# Substitutions in a nanobody against an alphaproteobacterial DNA-binding protein

Our starting design was a 113-residue nanobody, modelled against a DNA-binding protein from Alphaproteobacteria.

The target sequence: MNDFSQIPPVYAGIFTADKPPSLIGGQCTSCGAHHFPKPDICPDCLSEVRGADFGQSATIYSVTTVRTRAPLGLPSPYSVALVDLEDVPCRIFALMDPEQAGSFSIGQRVSLHVAPIGVNNEQKACLRPYFSADK

The starting nanobody, numbered sequentially rather than by an antibody scheme: QVQLQESGGGLVQPGGSLRLSCAASGTLDRDNPLGWYRQAPGKERELVASIDGFGGTKYAESVEGRFTISRDNVKNTLYLQMNSLKPEDTAMYYCRDRLLDSWGQGTQVTVSS

The nanobody's CDR1 and CDR2 lay along the target strand carrying Arg50 and Gly51, while CDR3 and framework Tyr37 met the target loop running from Gly13 to Asp18. Every structure here was computed, and every effect on binding was a model's judgment of the interface, with nothing measured. Each mutant was built from, and compared with, the best nanobody so far, the incumbent.

## Tyrosine in place of Asp52, lysine in place of Arg98

We began with two substitutions. Asp52, in CDR2, only grazed the target. Arg98, in CDR3, formed salt bridges with the target's Asp18 and Asp53, hydrogen-bonded to its Ser22 and rested against its Thr16.

The mutant underperformed in silico, and its placement was uncertain. Lysine keeps the charge but offers fewer hydrogen bonds than arginine, which may have mattered, though the tyrosine could also have been responsible.

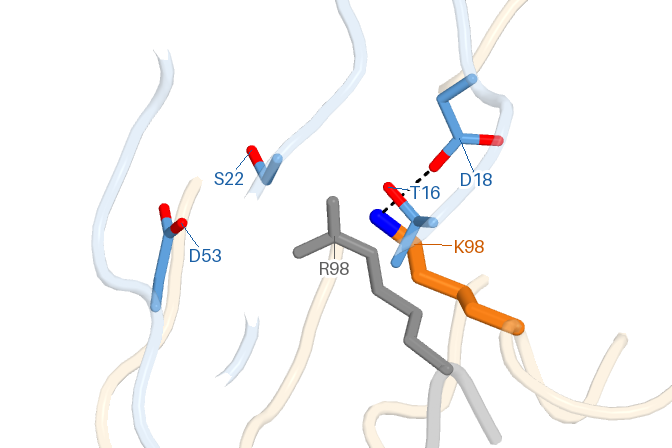
Lysine (orange) in place of Arg98 (gray), with target Thr16, Asp18, Ser22 and Asp53 (blue). These views use one predicted model apiece and draw its polar contacts as dashes; a bond that most other predictions lack is treated as absent in the text.

## Serine in place of Arg30, threonine in place of Phe54

Arg30, in CDR1, had no stable partner, while Phe54, in CDR2, lay against the target's Gln27, Thr29 and Arg50.

This pair was computed to be favorable and became the incumbent. Ser30 hydrogen-bonded to target Arg50, and Thr54 touched target Ala52 and paired backbones with target Gly51. Removing a positive charge near Arg50 may have helped, as may a residue suited to strand pairing, but neither substitution was tested alone.

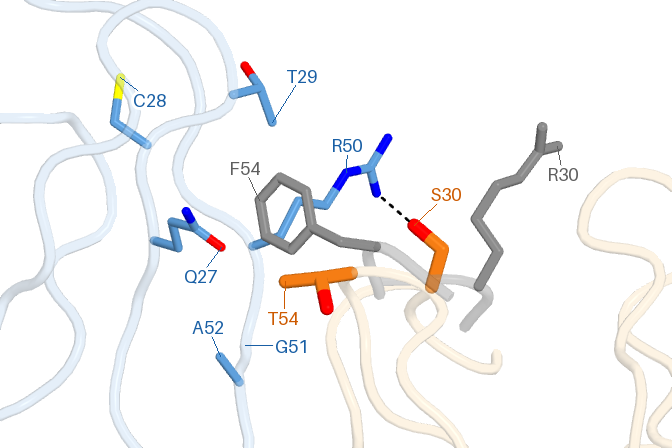
Serine and threonine in place of Arg30 and Phe54, with target Gln27, Thr29, Arg50, Gly51 and Ala52.

## Asparagine in place of Arg98, histidine in place of Leu99

Arg98 still bridged both target aspartates, and its neighbor Leu99 contacted the target's Gly13 and Ile24.

By the score, the mutant was far inferior, and it had no reliable pose. Losing the salt bridges and making a greasy contact more polar could both have contributed.

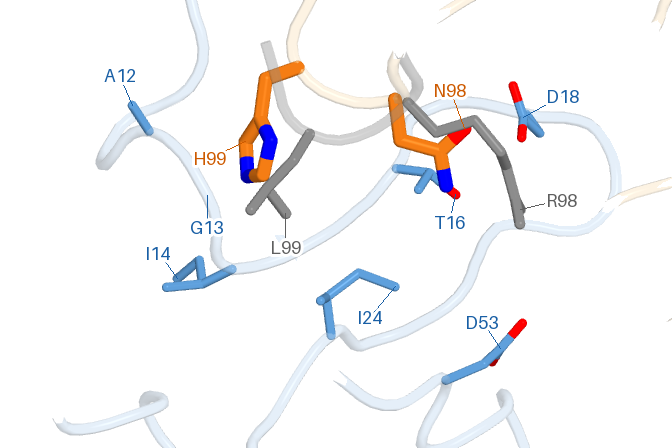
Asparagine and histidine in place of Arg98 and Leu99, overlaid on the earlier pose, with target Gly13, Asp18, Ile24 and Asp53.

## Lysine in place of Asp52

By now, Asp52 sat against the target's Ala52 and Asp53, hydrogen-bonding to the latter's backbone.

Lysine was predicted to bind much more weakly, and the model could not settle on a pose. Nearby target aspartates might have seemed inviting, but this position probably needed a short hydrogen-bond acceptor.

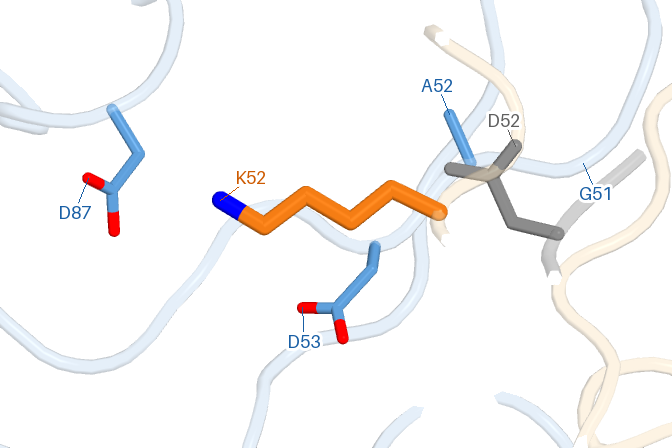
Lysine in place of Asp52, with target Gly51, Ala52, Asp53 and Asp87.

## Glutamine in place of Gly56

Gly56, in CDR2, made no lasting contact with the target.

The mutant outperformed the incumbent in silico and replaced it. Gln56 hydrogen-bonded to the backbone of target Asp53, a reach that glycine lacks. That plausibly helped, although Thr54 lost its backbone bond to target Gly51.

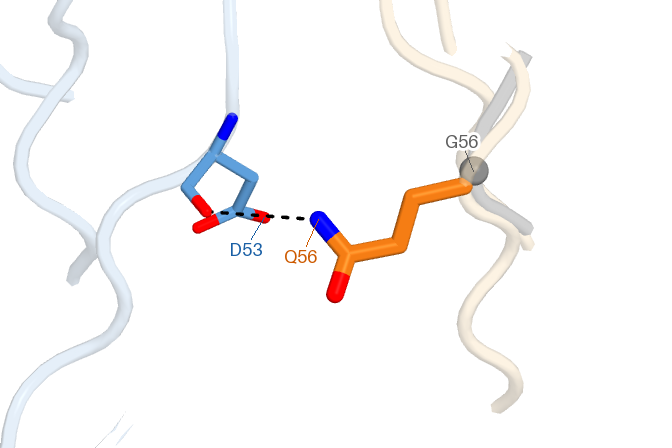
Glutamine in place of Gly56, with target Asp53.

## Isoleucine in place of Leu28

Leu28, in CDR1, also had no regular partner on the target.

The computed result was essentially a tie, so leucine stayed. Isoleucine found no partner either, as one might expect of a conservative exchange away from the interface.

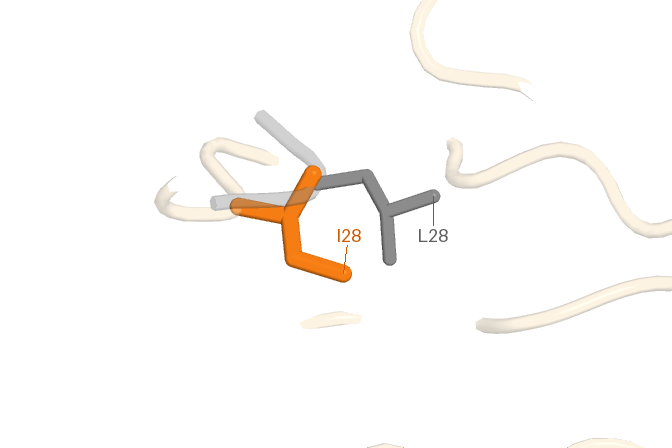
Isoleucine in place of Leu28, with no target residue near enough to draw.

## Isoleucine in place of Asp101

Asp101, in CDR3, carried a negative charge but did not consistently touch the target.

Isoleucine was superior by the score and was carried forward. It packed against target Ser5, so trading an unpartnered charge for a nonpolar contact may explain the gain. Elsewhere, the nanobody's Asp31 gained a salt bridge to target Lys38, and Thr54 recovered its backbone bond, while Gln56 lost its hydrogen bond.

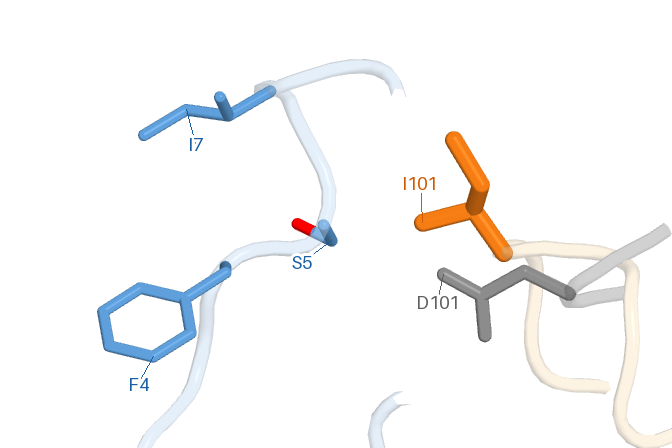
Isoleucine in place of Asp101, the old binder overlaid on the new pose, with target Phe4, Ser5 and Ile7.

## Leucine in place of Pro33

Pro33, in CDR1, rested on the target's Ile24.

The substitution was computed to be unfavorable, and proline remained. Leucine also reached Ile24, but the nanobody's Asp31 lost its packing on target Arg50 and its hydrogen bond to target Gly51. Proline's rigidity may have been holding the loop in position.

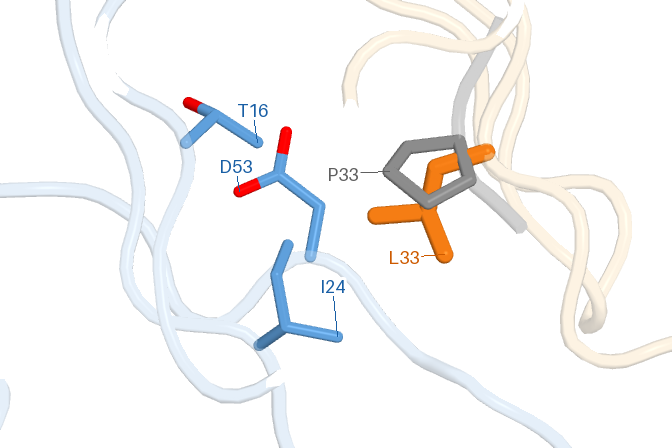
Leucine in place of Pro33, with target Thr16, Ile24 and Asp53.

## Methionine in place of Arg98

Besides its two salt bridges, Arg98 now hydrogen-bonded to the target's Thr16, Ser22 and Pro20 backbone.

In silico, methionine underperformed by a wide margin. The nanobody adopted a different pose, with Met98 against target Phe93. This substitution isolated the arginine, and suggested that a long side chain without its charge and hydrogen bonds could not anchor the loop.

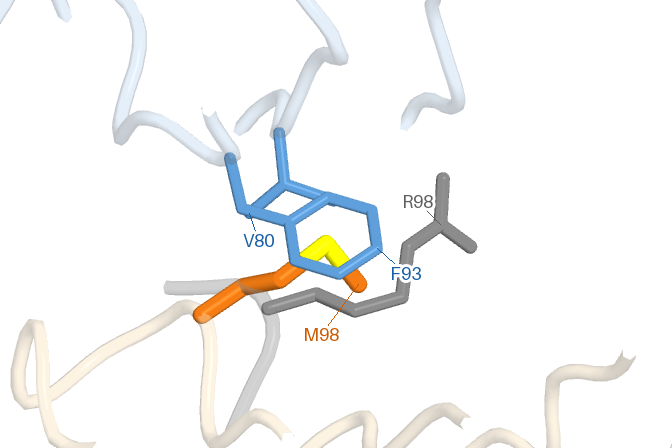
Methionine in place of Arg98, the old binder overlaid on the new pose, with target Val80 and Phe93.

## Isoleucine in place of Pro33, phenylalanine in place of Arg98

In the incumbent, Pro33 still met target Ile24, and Arg98 kept its polar network.

Predicted binding was far weaker, with no trustworthy pose. An aromatic ring cannot form salt bridges, which probably hurt, although losing proline may have added to the cost.

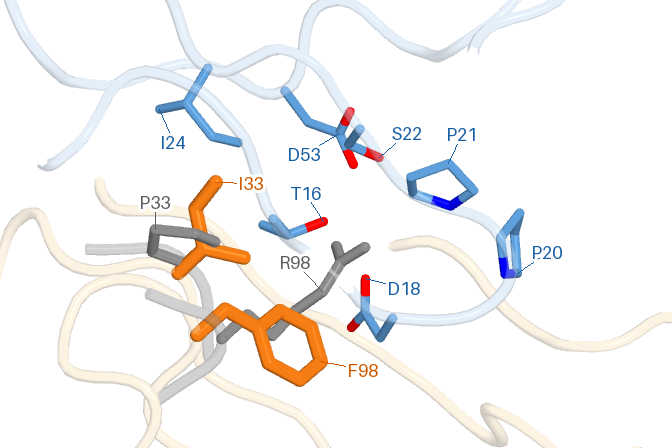
Isoleucine and phenylalanine in place of Pro33 and Arg98, overlaid on the earlier pose, with target Thr16, Asp18, Ile24 and Asp53.

## Isoleucine in place of Leu99

At this stage, Leu99 packed only against the target's Gly13.

The score hardly moved, and leucine was retained. Isoleucine made the same contact, so a different branching pattern apparently offered little.

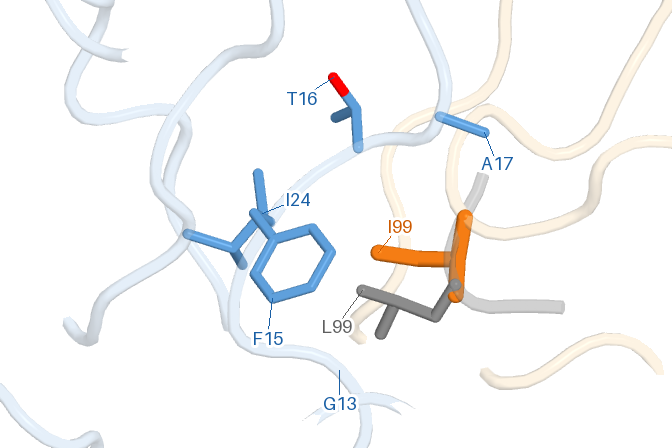
Isoleucine in place of Leu99, with target Gly13, Phe15 and Ile24.

## Leucine in place of Gly53, isoleucine in place of Arg98

The nanobody's Gly53 paired backbones with target Gly51, while Arg98 engaged target Asp18 and Asp53.

Together, the substitutions were computed to be strongly unfavorable, leaving the docking unresolved. Losing arginine could have sufficed, so whether position 53 tolerates a side chain remained open.

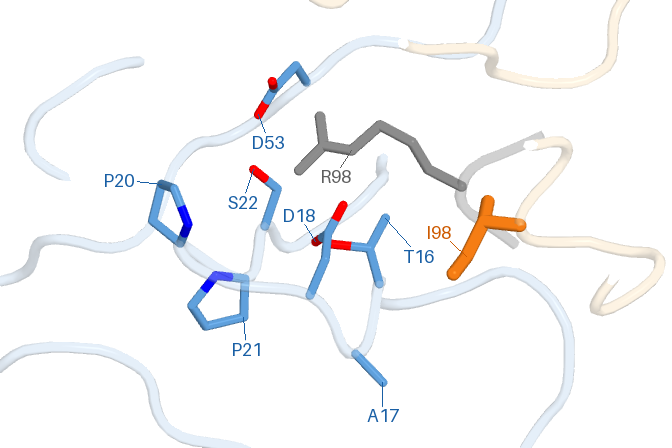
Isoleucine in place of Arg98, overlaid on the earlier pose, with target Thr16, Asp18, Ser22 and Asp53.

## Phenylalanine in place of Leu99

Leu99's only steady contact was still target Gly13.

The mutant was predicted to bind more tightly and took over as incumbent. Phe99 touched the target's Gly13, Phe15 and Ile24, its broad ring apparently covering a hydrophobic patch that leucine had only partly filled.

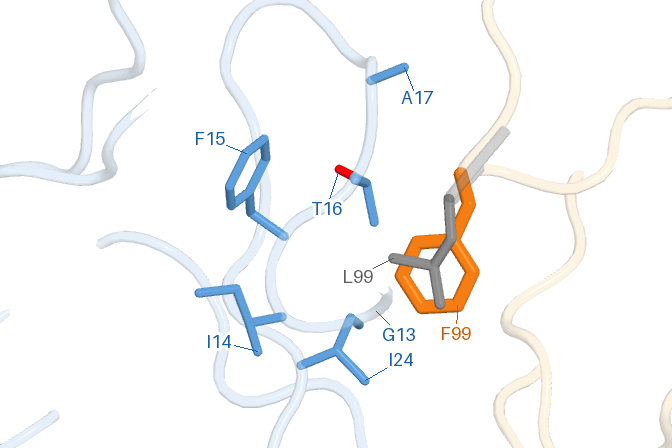
Phenylalanine in place of Leu99, with target Gly13, Phe15 and Ile24.

## Tyrosine in place of Phe99

Phe99 lay across the target's Gly13, Phe15 and Ile24, and this substitution added just a hydroxyl.

Tyrosine proved far inferior by the score. Yet it kept those contacts, reached target Thr16 and hydrogen-bonded to Gly13's backbone, while Arg98 lost a backbone bond to target Ala17. The contacts did not readily explain so large a drop; perhaps the hydroxyl was costly to bury.

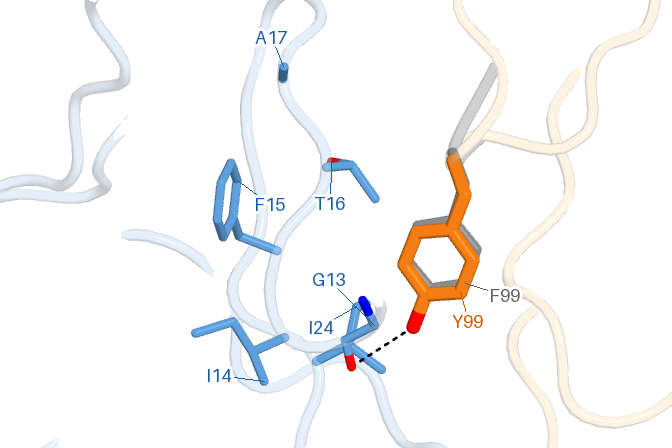
Tyrosine in place of Phe99, with target Gly13, Phe15, Thr16, Ala17 and Ile24.

## Glycine in place of Phe99

This substitution removed the ring that covered the target's Gly13, Phe15 and Ile24.

Glycine heavily underperformed in silico, and phenylalanine stayed. Gly99 scarcely reached those residues, presumably leaving the patch unfilled and the loop more flexible.

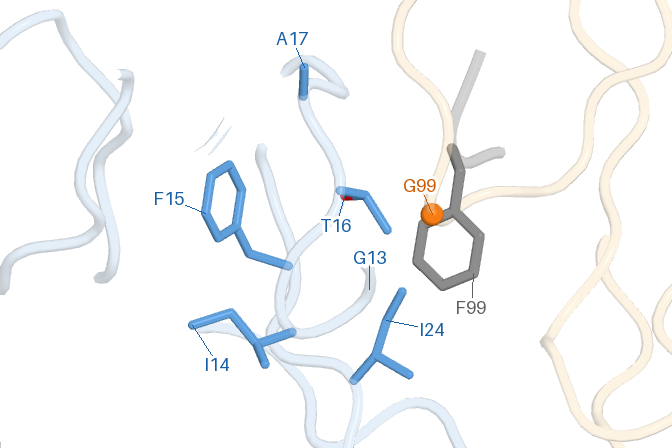
Glycine in place of Phe99, with target Gly13, Phe15 and Ile24.

## What this target wanted

The best design carried Ser30, Thr54, Gln56, Phe99 and Ile101. It was far superior to the start by the score, with a confidently predicted interface.

Its sequence: QVQLQESGGGLVQPGGSLRLSCAASGTLDSDNPLGWYRQAPGKERELVASIDGTGQTKYAESVEGRFTISRDNVKNTLYLQMNSLKPEDTAMYYCRDRFLISWGQGTQVTVSS

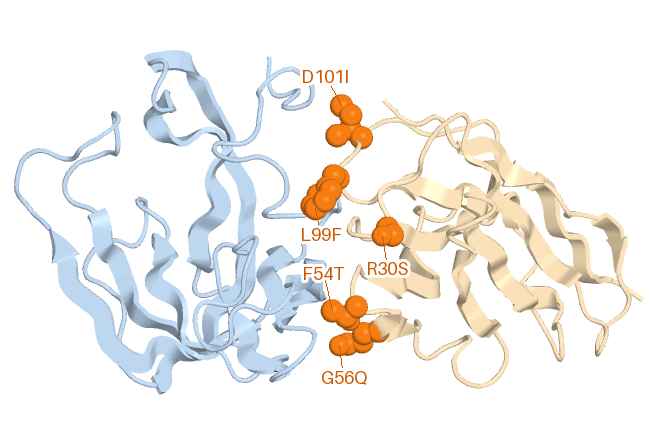
The final complex, with the target pale blue, the nanobody pale orange and substituted side chains as orange spheres.

The predictions favored a CDR3 with arginine at 98, engaging target Asp18 and Asp53, and phenylalanine at 99, covering target Gly13, Phe15 and Ile24. The nanobody's Tyr37 and Arg96 also held Asp18, and isoleucine was preferred to aspartate at 101, beside target Ser5.

Along the target strand from Arg50 to Asp53, they favored backbone pairing through the nanobody's Gly53 and Thr54, supported by short polar residues at 30, 31 and 52. Proline at 33 and glutamine at 56 were preferred, though the glutamine's contact did not persist.

Above all, the predictions argued against replacing Arg98, followed by lysine at 52, leucine at 33, and tyrosine or glycine at 99.